# Shaping an antibody interface against nitrogen regulatory protein P-II

The starting design is an antibody Fv whose heavy chain (HC) and light chain (LC) lie across a largely helical face of nitrogen regulatory protein P-II from Alphaproteobacteria. All structures and binding outcomes here are computed, not measured.

Target sequence: MSISATQRVRIEILVDAPLVRLVVATAKEAGVTGYTLVRALGGEGAGGAWREDRVTGAADTKMIFLSVTTTEVADQLVEAFTPLLDSHRLIVWRSMVEVIRSEKF

Starting design: VH: EVKLEESGGGLVQPGGSMKLSCAASGFTIRFHEMDWVRQSPEKGLEWVAEIETDNGEIATNYAESVKGRFTISRDDSRSVVYLQMNNLKPEDTGIYYCTGVWFIYWGQGTTLTVSS VL: DIVLTQSPASLAVSLGQRATISCRASESVHLDLADMLNWFQQKAGQPPKFLIYAASILHSGVPARFSGSGSGTDFSLIIHPVEEDDTAVYFCQQSKETPYTFGGGTKLEIK

Predicted complex (target, then binder):
């Protein structure tokens, strides 16, 4: 007996913490109904190293917006974030996933 | 490339009406807050109005000085934002900028002059 | 309404030196995880150009000689080293709540 599994799109957006409200608002307008915010501890990219700086506070913290959704919503979400990709240093990626108990997604 | 282009400004007498247009390209406007900001030598930069989608519905807000006289609207299929301005006063004179995506993108502005 | 007061109203700075522009808000512009305080540059005959969001984060393409600092109610825009291309009026703006408001501007000249 196979477990019921449905394909969905996993969307992740790495964003500066001050912009999380904008990301959430934009994603909701694109049709996202559920998401999780994940705190990023640090990293390095083309613009240099970054990390949560506990001496000066959390102002430079990055967050990952995570959502698992339908292909249609994922496509709208990517379209909605187009004007923000360069201007806000957003990194957006997606992958195909199988979800168990798809009625919750 | 994101572009915003205003049109519709000009000379109008006090009490008159004018409708400004902002053509947007390079992005889908319904996903974003769009605003009008005006500039005059006397008052500097003044936010005028915003339009956005909130929970699937159009939401608008206005500066107190224009509330009841100005109406912001948009046509998503044509990618245009409008500002209908009624009962114009000399103090409405200025350069009107269309701005969007949380004030990141700005048009070149269109000039409104309200004078006898 | 949140009133933003900029100082000085005008500033003349020699090439290569430091320019510091202050913005004070009548109440906190902090919302959730950020100070909702932006900086704009406006050159004569042009629309405002976005420089800095959330008090300190540079907009894409803005030279590293621009920086922002501050929190809550007190903010600064710092330009170091100042170059001739920096001649402009600089505005702070709060985007925490409507009506969104702008500072009165600071005119920077290179002497």

Numbering is sequential along each chain, and residues without an HC or LC label belong to the target.

HC Val2, Phe27, His32, Val101 and Tyr105 surround target Pro83, while HC Phe31 spans two helices and HC Trp102 rests on Leu22. The light chain covers the region from Asp16 to Arg21 and also reaches Ser87. Each step applies one or more swaps to the baseline, the best design so far.

## The light chain's second loop and its surroundings

Step 1 makes LC I57L in CDR-L2, where isoleucine lies against Asp16 and Pro18. The swap is predicted to be neutral and is not kept. Leucine meets the same two residues, which suggests that either isomer fits in this setting.

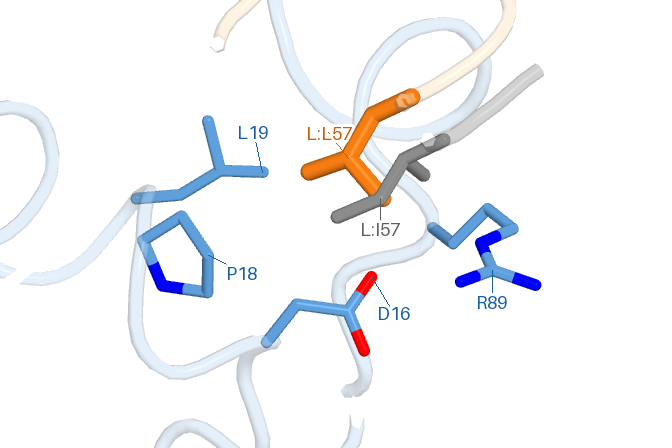
LC I57L is shown with target Asp16, Pro18, Leu19 and Arg89, the old side chain in gray, the new in orange and the target in blue. Each close-up shows one of several predicted models, with close polar atoms joined by dashes; the description keeps to bonds found in a majority of the models.

Step 2 combines HC T53D/W102G with LC D32F/H59Q. HC Thr53 touches Glu29, HC Trp102 covers Leu22, LC Asp32 forms a salt bridge with Arg21, and LC His59 grazes Ser87. The design ranks far worse, and the model cannot place it reliably. Losing both a large hydrophobic ring and a charge pair is a plausible cause, though no swap is isolated.

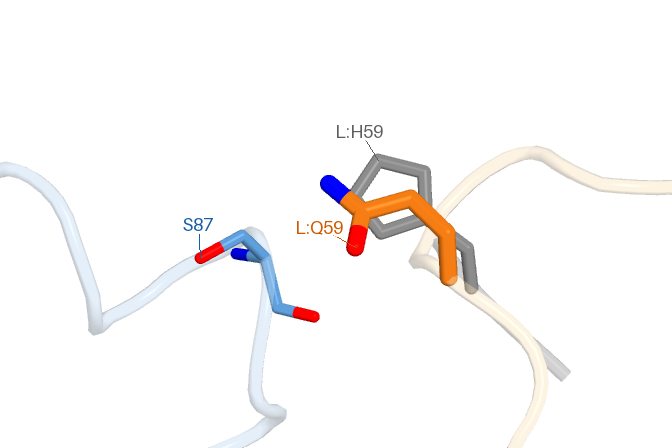
LC H59Q is shown beside target Ser87.

Step 3 introduces LC Y53Q at a framework tyrosine that hydrogen-bonds to Asp16 and leans on Leu19. The modelled interface improves, and this design becomes the baseline. Glutamine keeps the Leu19 contact but not the hydrogen bond, while LC Leu33 leaves Ala17 and LC Ala54 leaves Pro18. These losses do not explain the gain.

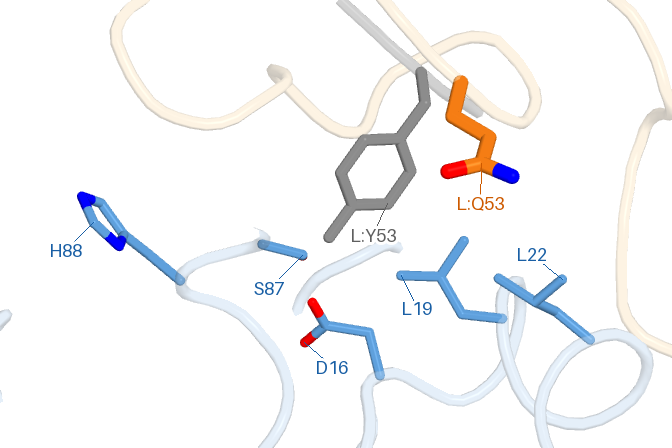
LC Y53Q appears among target Asp16, Leu19, Leu22, Ser87 and His88.

Step 4 tries LC S60T. In the current baseline, this serine hydrogen-bonds to the Asp86 backbone and touches Ser87 and His88. The ranking is essentially unchanged, so serine stays. Threonine retains only the hydrogen bond, suggesting that the other two contacts contribute little.

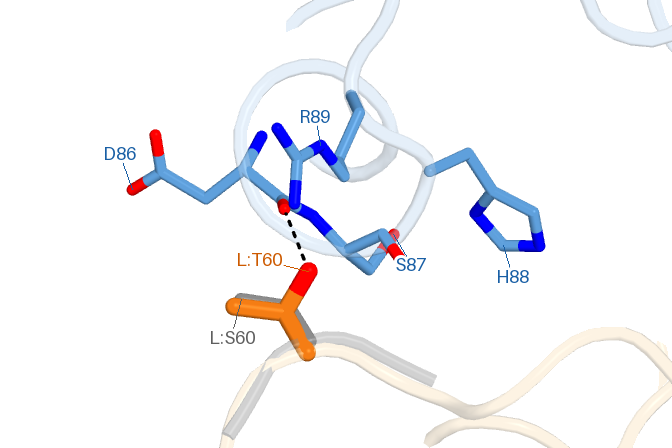
LC S60T is drawn with target Asp86, Ser87, His88 and Arg89.

## Around target Pro83

Step 5 joins HC T28M/T53D/Y105E to LC S56N. HC Thr28 hydrogen-bonds to Glu79, and HC Tyr105 lies on Pro83, hydrogen-bonding to its backbone and to Asp86. HC Thr53 and LC Ser56 only brush Glu29 and Ala59, respectively. The combination comes out far behind in the prediction, with no dependable binding geometry. The new carboxylates may be repelled by Glu29 and Asp86, and methionine cannot replace threonine's hydroxyl.

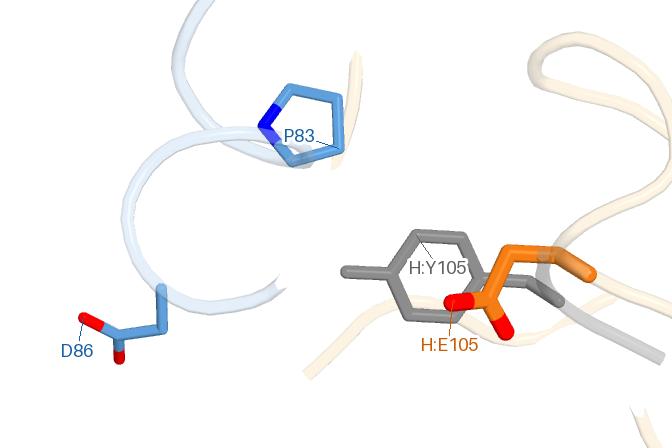
HC Y105E is shown with target Pro83 and Asp86.

Step 6 makes HC V101A in CDR-H3, where valine sits against Pro83 and Leu84. The swap is predicted to be deleterious. Alanine scarcely reaches Leu84, and although HC His32 now meets that residue, HC Val2 loses Pro83 and LC Ile57 loses Asp16. Valine's branched side chain probably fills this hydrophobic space better than a single methyl group can.

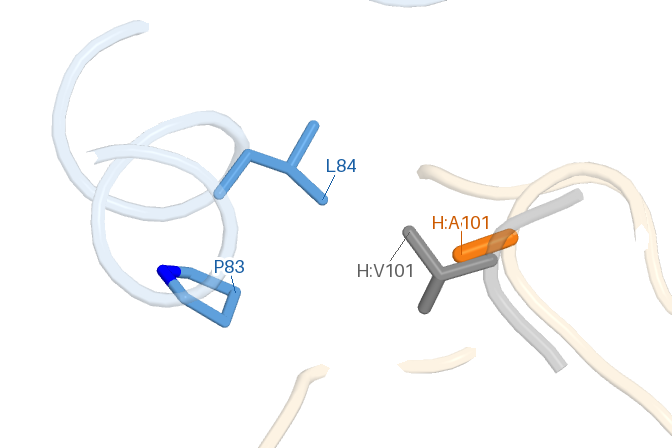
HC V101A appears beside target Pro83 and Leu84.

Step 7 combines HC F27L/I104S with LC A34L/S60P. HC Phe27 contacts Pro83, HC Ile104 skims Leu84, LC Ala34 meets Pro18, and LC Ser60 lies along Asp86 to His88. The result ranks much worse and has no trustworthy placement. Leucine might crowd Pro18, or proline might distort CDR-L2, but the four effects cannot be separated.

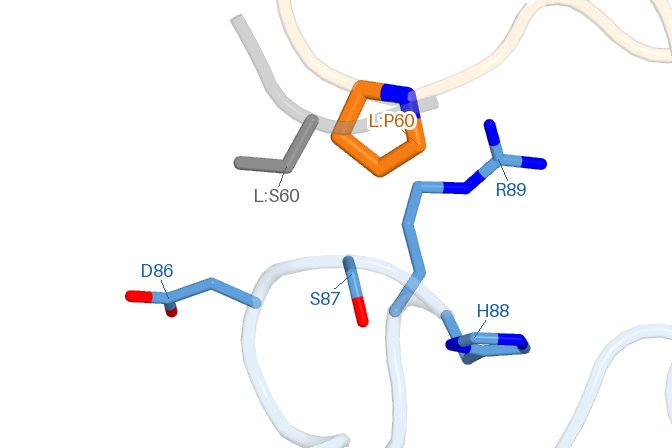
LC S60P is drawn with target Asp86, Ser87, His88 and Arg89.

Step 8, HC F27Y, adds a hydroxyl to the CDR-H1 ring that rests on Pro83. It comes out level in the prediction and is not carried forward. Tyrosine preserves the contact, while LC Ile57 loses one with Ala59. The shared ring seems to do the work, with no evident role for the hydroxyl.

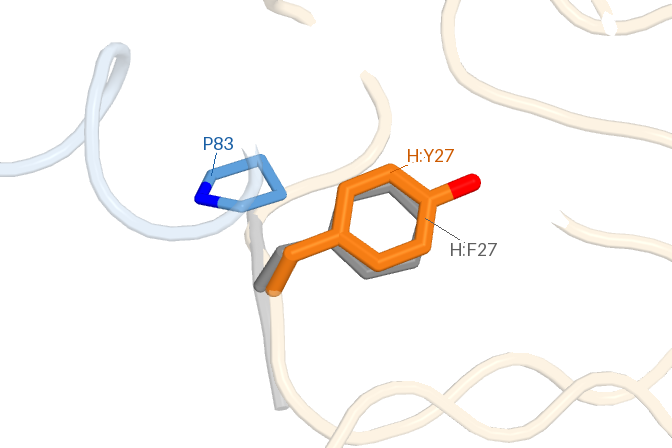
HC F27Y is shown against target Pro83.

## Along the target from Asp16 to Ala30

Step 9 applies LC I57L to the baseline carrying LC Gln53, in which isoleucine touches Asp16, Pro18, Leu19 and Ala59. The design ranks better and becomes the baseline. Leucine keeps all but Ala59, and LC Leu33 regains Ala17. Because the same swap is neutral in step 1, its value appears to depend on its neighbor: glutamine may leave room for leucine to settle where tyrosine does not.

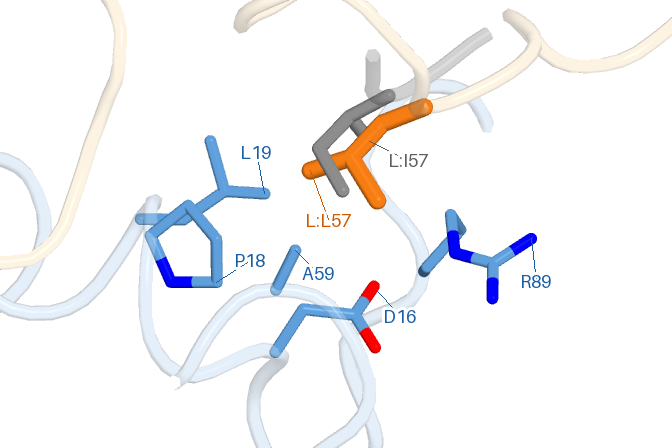
LC I57L appears with target Asp16, Pro18, Leu19, Ala59 and Arg89.

Step 10 makes HC F31Q/H32Q/T53D/W102G. HC Phe31 spans Glu29, Ala30, Glu79 and Ala80, while HC His32 hydrogen-bonds to the Ala80 backbone and touches Pro83. HC Thr53 meets Glu29, and HC Trp102 meets Leu22. The set is predicted to be strongly deleterious, leaving the antibody's position uncertain. Removing three aromatic side chains together probably strips away much of the surface that fits these helices.

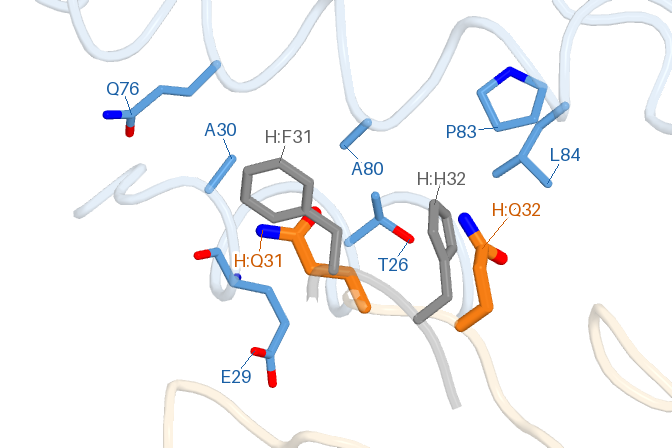
HC F31Q/H32Q is shown with target residues including Glu29, Ala30, Ala80 and Pro83.

Step 11 pairs HC F27L/T28R/T53S with LC L31V. The original residues contact Pro83, Glu79, Glu29 and Arg21, respectively. The modelled interface deteriorates sharply. HC Arg28 forms a salt bridge with Glu79, HC Leu27 and LC Val31 keep their partners, and LC Leu33 gains Met63. However, HC Ser53 hardly reaches Glu29, HC Phe31 loses it, HC Val2 leaves Pro83, and HC His32 loses its bond to Ala80. The new charge pair apparently cannot offset a poorer fit around CDR-H1.

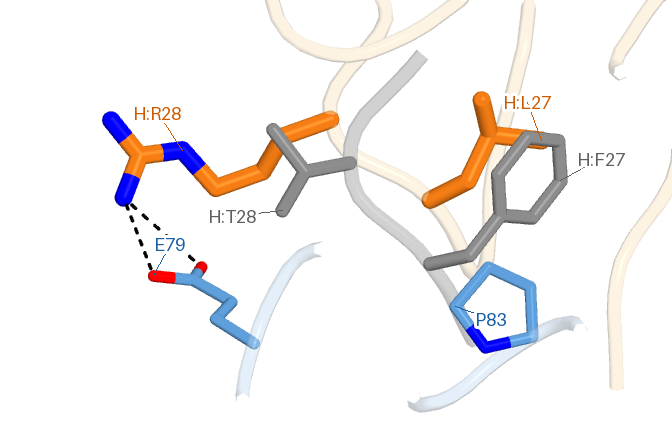
HC F27L/T28R is drawn with target Glu79 and Pro83.

Step 12 tests LC D32Y at the CDR-L1 aspartate that pairs with Arg21. This design ranks worse. Tyrosine lies against Val20 instead, and the salt bridge disappears. Since the swap is made alone, it suggests that complementing the arginine's positive charge matters more here than adding hydrophobic contact.

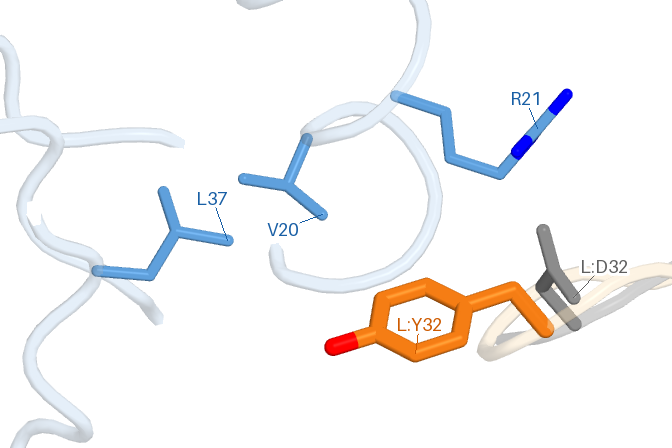
LC D32Y appears with target Val20, Arg21 and Leu37.

## The heavy chain loops and the rim

Step 13 makes HC R30G, replacing a CDR-H1 arginine that hydrogen-bonds to Gln76. It comes out behind in the prediction. Glycine only grazes Glu29, which gains a backbone hydrogen bond with HC His32 but loses contact with HC Phe31. The missing link to Gln76 is a likely cause, and glycine may also loosen the loop.

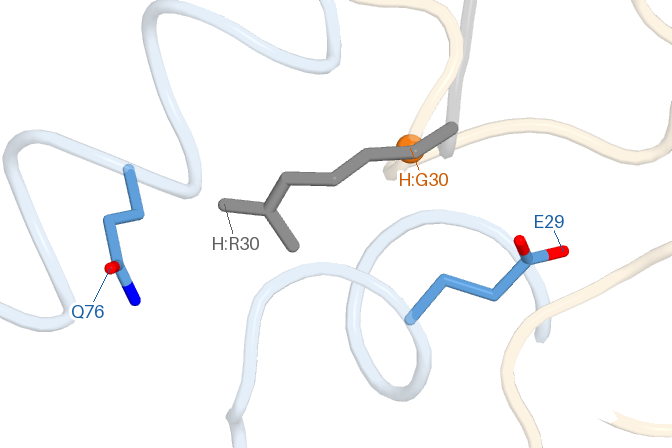
HC R30G is shown with target Glu29 and Gln76.

Step 14 combines HC N55S/V101A/I104R with LC D32R. HC Asn55 has no consistent partner, HC Val101 contacts Pro83 and Leu84, HC Ile104 now rests on His88, and LC Asp32 pairs with Arg21. The design ranks far worse, and no reliable complex emerges. It includes the valine swap that is unfavorable in step 6, and a positive charge facing Arg21 probably adds to the cost.

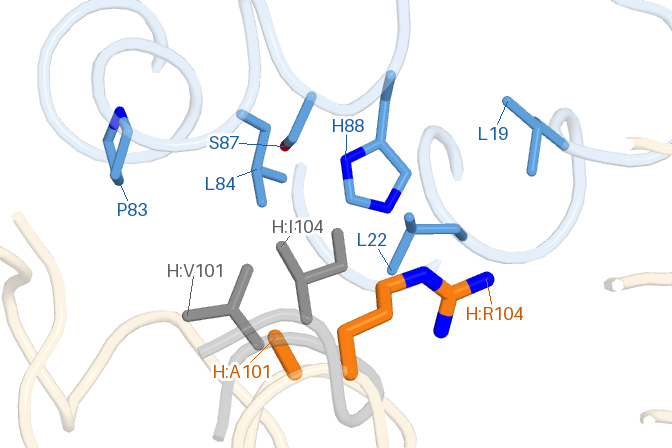
HC V101A/I104R is drawn with target Leu19, Leu22, Pro83, Leu84, Ser87 and His88.

Step 15 combines HC E33P/E52R/T53S with LC S60A. Neither HC glutamate touches the target consistently, while HC Thr53 contacts Glu29 and LC Ser60 now contacts just Ser87. The set is predicted to be beneficial and is kept. HC Ser53 and LC Ala60 retain those partners, and HC Pro33 and Arg52 make no lasting target contact, so the contacts leave the gain unexplained. Less negative charge may suit a surface bearing Glu29 and Glu79, but no single swap can take the credit.

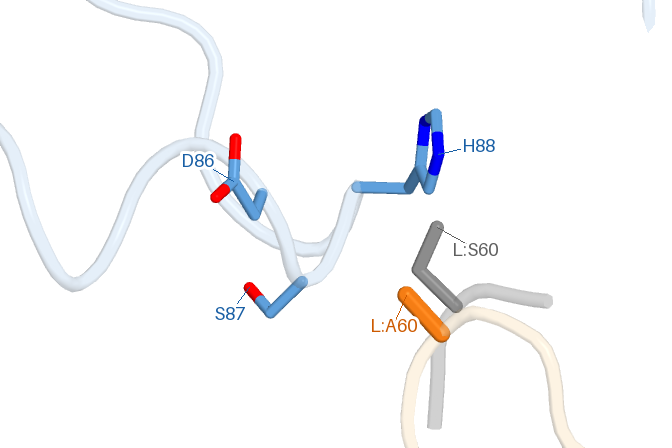
LC S60A appears beside target Asp86, Ser87 and His88.

## The interface as a whole

The best design carries HC E33P/E52R/T53S and LC Y53Q/I57L/S60A. It ranks far better than the start, and its interface is predicted with moderate confidence. Most original contacts remain, and target Arg89 now touches LC Leu57 and forms a backbone hydrogen bond with LC Leu58.

Final design: VH: EVKLEESGGGLVQPGGSMKLSCAASGFTIRFHPMDWVRQSPEKGLEWVAEIRSDNGEIATNYAESVKGRFTISRDDSRSVVYLQMNNLKPEDTGIYYCTGVWFIYWGQGTTLTVSS VL: DIVLTQSPASLAVSLGQRATISCRASESVHLDLADMLNWFQQKAGQPPKFLIQAASLLHAGVPARFSGSGSGTDFSLIIHPVEEDDTAVYFCQQSKETPYTFGGGTKLEIK

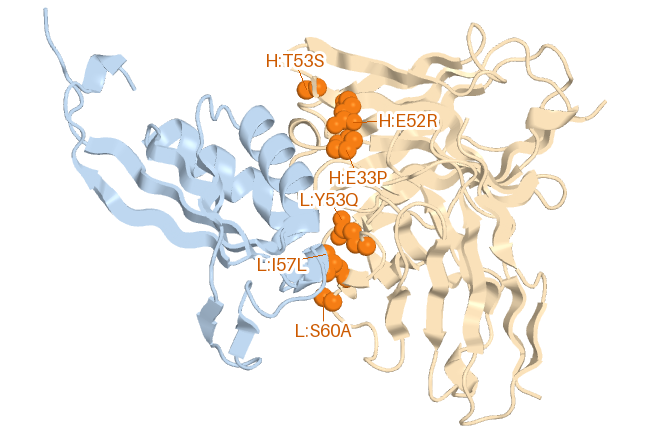
The whole final complex is shown with the target in pale blue, the binder in pale orange and the side chains that differ from the start as orange spheres.

The predictions favor hydrophobic cover over Pro83 and Leu84, flanked by polar anchors. Single swaps give the clearest support to branched, nonpolar HC Val101, acidic LC Asp32 opposite Arg21, and the long hydrogen-bond donor HC Arg30 reaching Gln76. Either phenylalanine or tyrosine serves at HC position 27. The rings of HC Phe31, His32, Trp102 and Tyr105 and the hydroxyl of HC Thr28 also appear worth keeping, although that evidence comes only from combined swaps.

Near Leu19, the predictions prefer LC Gln53 together with LC Leu57, while LC position 60 accepts small side chains. They disfavor shrinking the central hydrophobic residues or giving up the Arg21 salt bridge. More tentatively, they argue against placing new acidic side chains beside target Glu29 and Asp86.